Engineer: The target is a four helix bundle protein from Cyanophyceae: MQRPTHHVQPLQVYQMAFQGSVAVARWAQPLLETSEVYLIQQFLATSQAVCAHLADAWGQRQHRESFIAALSTAQLQAAEMQTWIEAAIAAGYLAPNAGQDLYDHYRNLYTALDQLMATASTTPSLLKENAETPLPVTA

The starting binder is: MSEKEEIMEELEELLEEKIEAVDEFGNNPSMKKQLKMDLKQLMKQIKDYLDEEDAKEKIKRVKKALKKLED

A model of the two together, with the target as the first chain:
């Protein structure tokens, strides 16, 4: 069984992270006038942190250890989201059905990051293909 | 499907999703900063994956979306 290509996987995990932050924003937007504005903003900020750590990983993608470390940090934030979602359901400001969908989204993202880190760990020449298509000197 | 075709398709999906999010949340203070950061990241990804000719149209769309976030 062939593994998925490394070139598209980082884009796919970034897409999932962005979709998560948008889903949180849609849910949070009508609640920003409640007394729990700080907690809702922290929830949103954590969803955005996944995106930020994946952007950091992108910048480090030619250094395998740095790339994996940044992905691991993003994965920790995705796990944190699952905890925030459970707390939001228990506190009553995220409906159980919408909360389950959002939880499953971040669980799927966690798994996708796990797969990407596994791929990165088994590929010595990760992502940067400059040896095959050298960049121009003036670039 | 080739790697290049997969990459082009994924970048287009990302771009479409971000444009939609700008239209929906561009006036939301909690989202405006993130959307600017995400669009700048997408521009970098487009330039890193695509040569200049293939990237040109997508870059114009990213810049248009960034301009909407200016006000």
């Amino acid at each position: 069984m062939q593994r998925p290509t490394h070139h598209v996987q980082p884009l796919q995990v970034y897409q999932m992270a962005f979709q998560g932050s948008v889903a949180v924003a849609r849910w949070a937007q009508p609640l920003l006038e409640t007394s729990e504005v700080y907690l809702i903003q922290q929830f949103l900020a954590t969803s955005q942190a996944v995106c930020a750590h994946l952007a950091d990983a992108w910048g480090q993608r030619q250094h395998r250890e740095s790339f994996i470390a940044a992905l691991s940090t993003a994965q920790l934030q995705a796990a944190e989201m699952q905890t925030w979602i459970e707390a939001a359901i228990a506190a009553g400001y995220l409906a159980p059905n919408a909360g389950q969908d959002l939880y499953d989204h971040y669980r799927n993202l966690y798994t996708a990051l796990d797969q990407l880190m596994a791929t990165a760990s088994t590929t010595p020449s990760l992502l940067k293909e400059n040896a095959e298509t050298p960049l121009p000197v003036t670039a | 499907m080739s790697e290049k075709e997969e990459i082009m398709e994924e970048l287009e999906e990302l771009l479409e999703e971000k444009i939609e999010a700008v239209d929906e949340f561009g006036n939301n203070p909690s989202m405006k900063k993130q959307l600017k950061m995400d669009l700048k990241q997408l521009m970098k990804q487009i330039k890193d994956y695509l040569d200049e000719e293939d990237a040109k149209e997508k870059i114009k769309r990213v810049k248009k979306a960034l301009k909407k976030l200016e006000d």

Analyst: All structures and binding effects here are computed predictions, not experimental findings.

Engineer: Does E13H make a stronger binder than the starting sequence, or a weaker one?

Analyst: A weaker one, by prediction, so E13 stays. This glutamate in the binder's first helix hydrogen-bonds to target Q15, whereas histidine only grazes it.

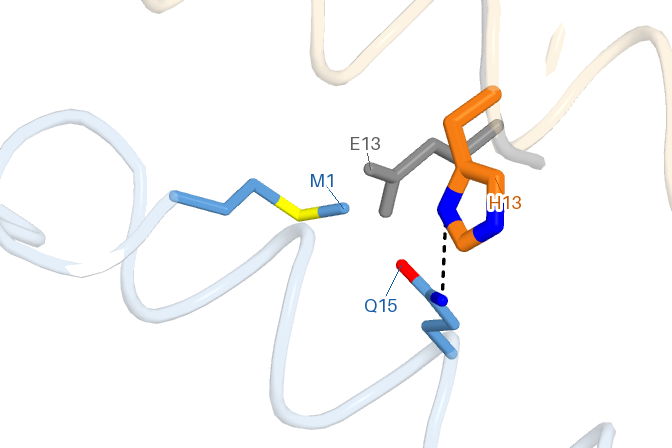
E13H with target M1 and Q15, showing the old side chain in gray, the new in orange and target residues in blue. Throughout, dashed lines are the polar contacts of just the one model drawn; the description keeps to bonds found in a majority of the models.

Engineer: Is F25E neutral as far as binding goes?

Analyst: No, it's predicted to be detrimental. In helix 1, binder F25 rests against target A25, R26 and Q29. Glutamate contacts target V22 and forms a salt bridge with R26, but the pose shifts and contacts rearrange along the helix. The charge pair apparently cannot replace the ring's packing.

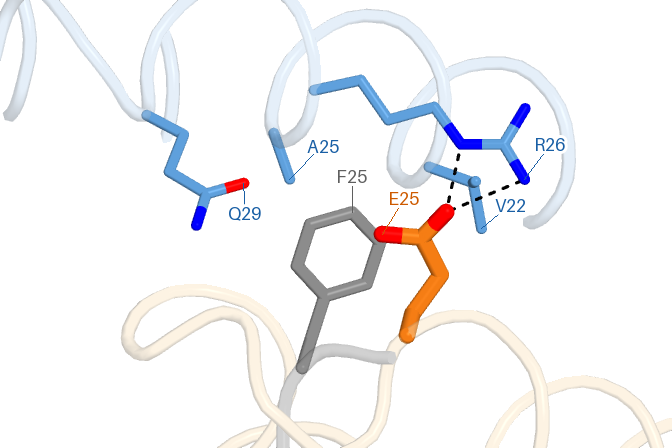
F25E with target V22, A25, R26 and Q29.

Engineer: Is Y49W, in helix 2, an upgrade?

Analyst: No, a predicted downgrade. Both rings pack against target H7, L11 and W58, but only tyrosine hydrogen-bonds to the H7 backbone. Losing its hydroxyl probably outweighs a new bond between binder K18 and target Y14.

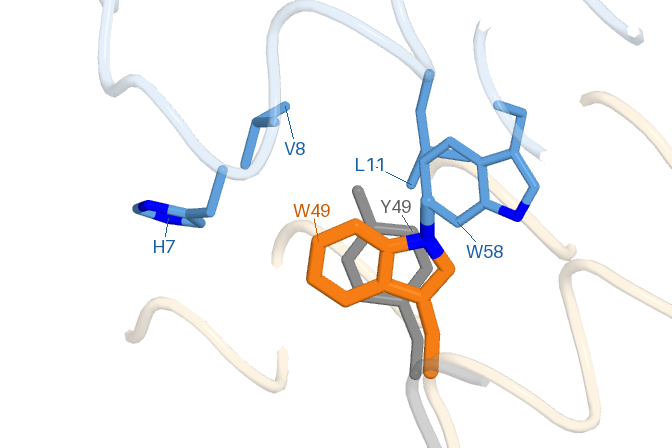
Y49W with target H7, V8, L11 and W58.

Engineer: Which better describes the Q34H variant, a stronger binder or a weaker one?

Analyst: A stronger one in the predictions, and it becomes the parent sequence. In helix 2, glutamine lies against target Q48. Histidine keeps that contact, adds target S21 and C51, and hydrogen-bonds to S21, so a polar ring seems to suit this spot. Elsewhere, binder E6 gains a hydrogen bond to target H7, while binder E13 loses its bond to Q15.

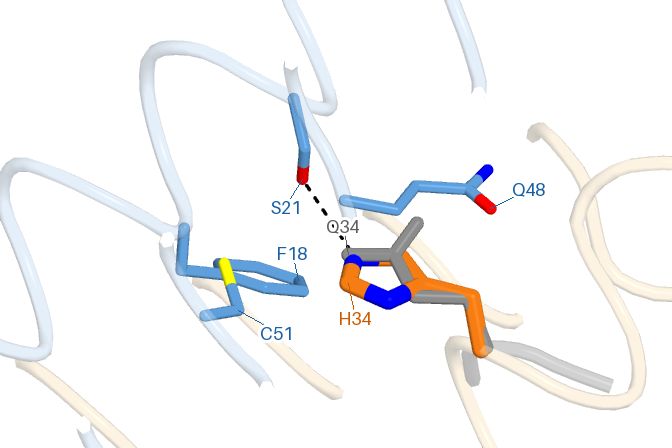
Q34H with target F18, S21, Q48 and C51.

Engineer: Is E17D together with S30F a neutral change?

Analyst: No, it's modelled as beneficial, and both mutations carry forward. Binder D17 keeps the hydrogen bonds to target Q15 and Q19, with less packing. In the loop, binder F30 retains the backbone hydrogen bond to target Q48 and adds contacts with L32, Q41 and L44. Covering those leucines plausibly helps, though the trial doesn't separate the mutations.

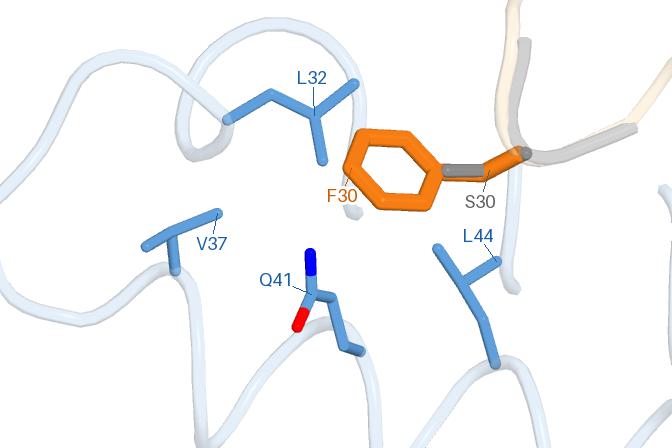
S30F with target L32, V37, Q41 and L44.

Engineer: Is Q45E with Y49K an upgrade?

Analyst: No, a computed downgrade. Both original helix 2 residues nestle against target L11 and W58. The charged replacements merely brush the target, and the hydrogen bond to its H7 backbone disappears. This largely nonpolar patch seems poorly served by the pair.

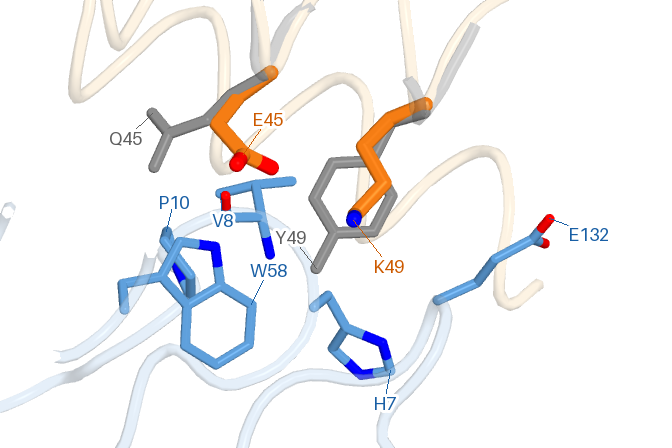
Q45E and Y49K, with the old binder overlaid on the new pose, near target H7, V8, P10 and W58.

Engineer: Does E3D bind more strongly than the parent sequence, or more weakly?

Analyst: Neither; it's expected to bind equivalently, so E3 stays. Near the start of helix 1, glutamate contacts target H7, while the shorter aspartate hardly reaches T5 or H7. That contact looks peripheral.

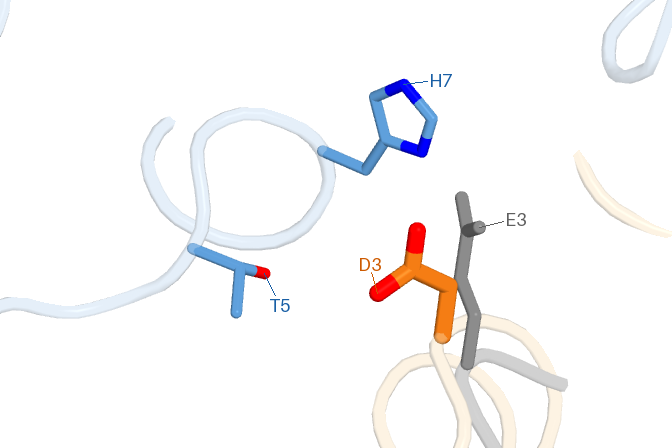
E3D with target T5 and H7.

Engineer: Is E10D plus F30W neutral for binding?

Analyst: No, the prediction is detrimental. In helix 1, binder D10 keeps target L11 but loses Q12. The bulkier W30 still covers target L32 and L44, but gives up Q41 and the backbone bond to Q48. Binder D48 also loses its hydrogen bond to target W58. Either mutation could be responsible.

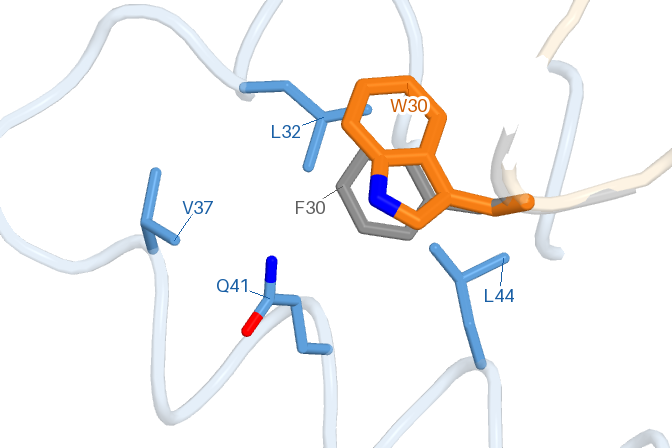
F30W with target L32, V37, Q41 and L44.

Engineer: Is E10D an upgrade when paired with E13S?

Analyst: No, it's modelled as a downgrade. Binder D10 trades packing against target Q12 for a hydrogen bond, and S13 bonds to target Q15, which E13 only skims. These contacts don't explain the decline.

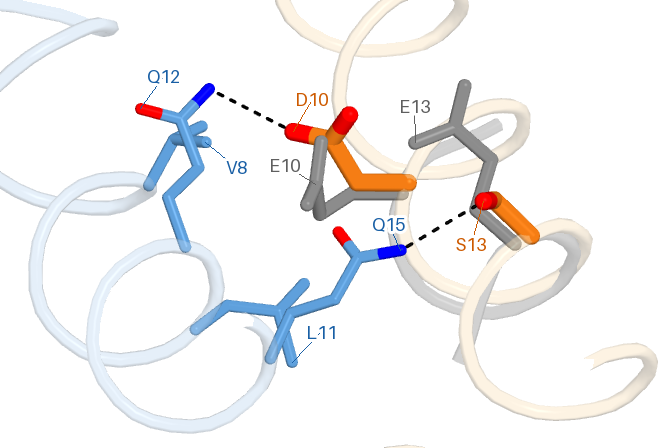
E10D and E13S with target V8, L11, Q12 and Q15.

Engineer: Do D17Q and E24S together give a stronger binder or a weaker one?

Analyst: A weaker one, as computed. Binder Q17 touches target Q15 but lacks aspartate's hydrogen bonds to Q15 and Q19. Farther along helix 1, serine forfeits E24's salt bridge to target R26. Both polar losses may contribute.

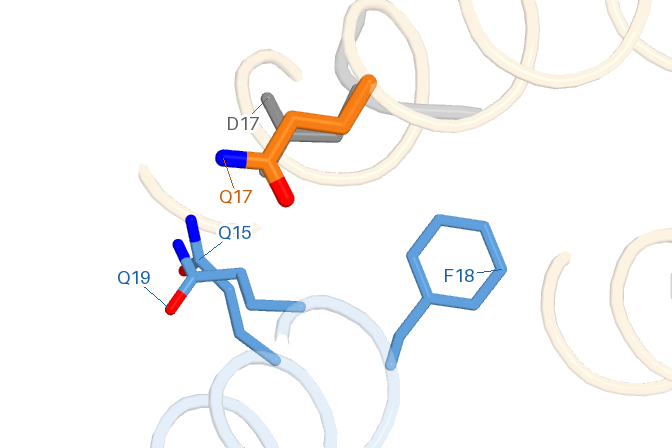
D17Q with target Q15, F18 and Q19.

Engineer: Is E10Q with E24Q a neutral change?

Analyst: Yes, neutral by prediction, and the parent sequence stands. Binder Q10 keeps target L11 and Q12, adding V8 and a hydrogen bond to Q15. Binder Q24 replaces the salt bridge to target R26 with a hydrogen bond. Reach may matter more than charge here, or the effects may cancel.

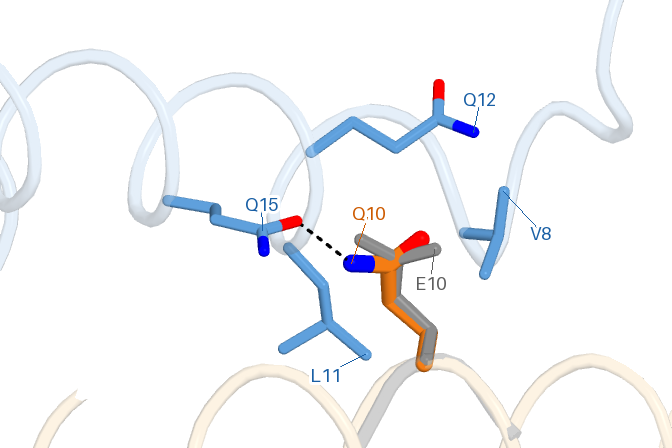
E10Q with target V8, L11, Q12 and Q15.

Engineer: Is L11N plus E13L an upgrade?

Analyst: No, an expected downgrade. Binder L11 meets the target's own L11, a hydrophobic contact that asparagine loses. Leucine at 13 finds no lasting partner in place of the faint contact with target Q15. Binder E10 and D17 also lose contacts, suggesting helix 1 sits less snugly.

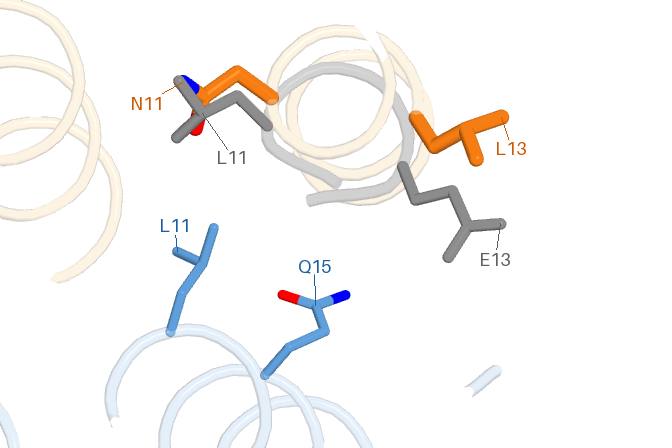
L11N and E13L with target L11 and Q15.

Engineer: Is the variant with F25L and M31E stronger or weaker than the parent sequence?

Analyst: Far weaker in the predictions. Binder F25 and loop residue M31 both cover target A25 in the parent sequence. The variant cannot be placed reliably, so its contacts are unknown. Removing a ring and adding charge may disrupt that nonpolar cluster.

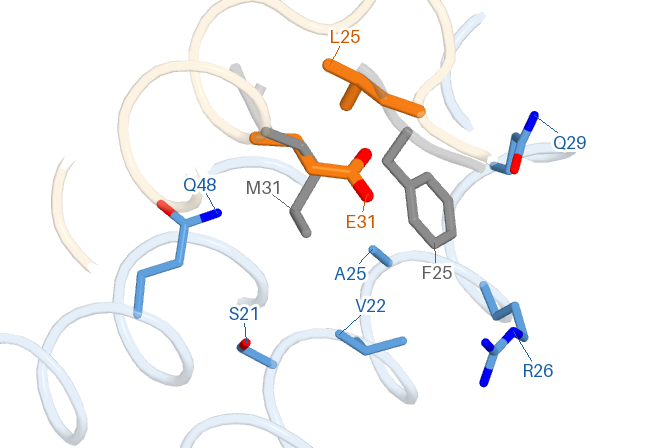
F25L and M31E, overlaid on the earlier design's pose, near target S21, V22, A25, R26, Q29 and Q48.

Engineer: Is K18I with D38S neutral as far as binding goes?

Analyst: No, it's predicted to be beneficial, and both join the parent sequence. These binder positions, on helices 1 and 2, contact target F18 before and after. Serine actually loses aspartate's packing and hydrogen bond with target Y14, so contacts alone don't explain the gain. Perhaps the F18 ring prefers uncharged neighbors.

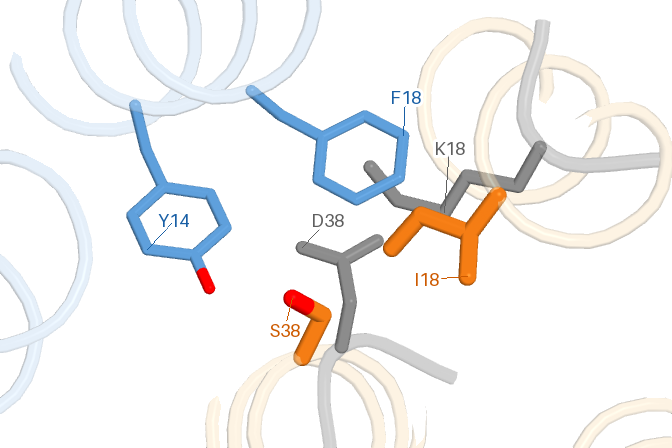
K18I and D38S with target Y14 and F18.

Engineer: Is S38R with E52M an upgrade?

Analyst: No, more of a predicted sidegrade, and neither is kept. Binder R38 retains target F18, adds Y14 and C51, and hydrogen-bonds to Y14. Binder M37, Q41 and Q45 lose contacts, possibly offsetting that. Position 52, in helix 3, has no stable target contact either way.

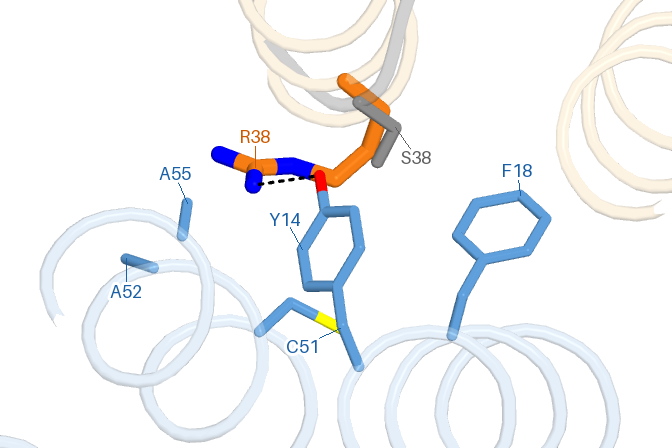
S38R with target Y14, F18, C51, A52 and A55.

Engineer: Does E52Q make a stronger binder or a weaker one?

Analyst: Neither; modelled binding is about equal, so E52 stays. Neither side chain engages the target consistently, which probably explains the indifference.

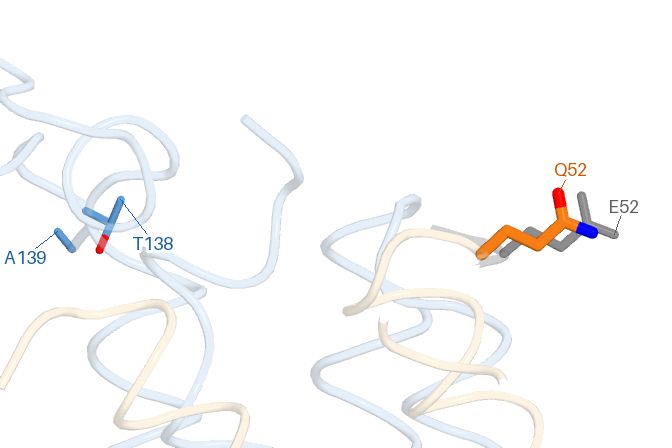
E52Q with target T138 and A139.

Engineer: Which design comes out best overall?

Analyst: The one carrying E17D, K18I, S30F, Q34H and D38S. It has a confidently modelled interface and is predicted to bind far better than the start: MSEKEEIMEELEELLEDIIEAVDEFGNNPFMKKHLKMSLKQLMKQIKDYLDEEDAKEKIKRVKKALKKLED

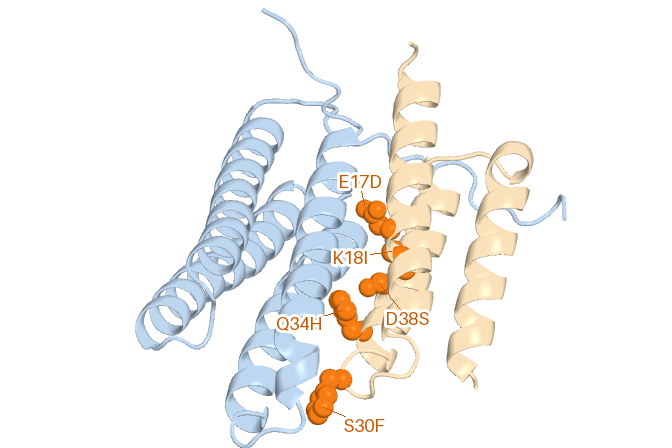
The final complex, with the target pale blue, the binder pale orange and side chains that differ from the start as orange spheres.

Engineer: What does this target want from a binder?

Analyst: The predictions favor nonpolar packing across the first two helices and their connecting loop: binder L11 against target L11, F25 and M31 over target A25, and F30 on target L32 and L44. Around target F18, they prefer binder I18 and S38 to the original charged pair, although arginine at 38 appears tolerated.

They also favor well-placed polar groups: binder D17 for target Q15 and Q19, H34 for target S21, and glutamate or possibly glutamine at 24 for target R26. Binder Q45 and Y49 cover target L11 and W58, with tyrosine also bonding to the H7 backbone.

They argue against histidine at binder position 13, glutamate at 25 and tryptophan at 49. Paired mutations, where blame is less certain, caution against shortening E10, making L11 polar, enlarging F30, charging 45 and 49, and above all combining F25L with M31E.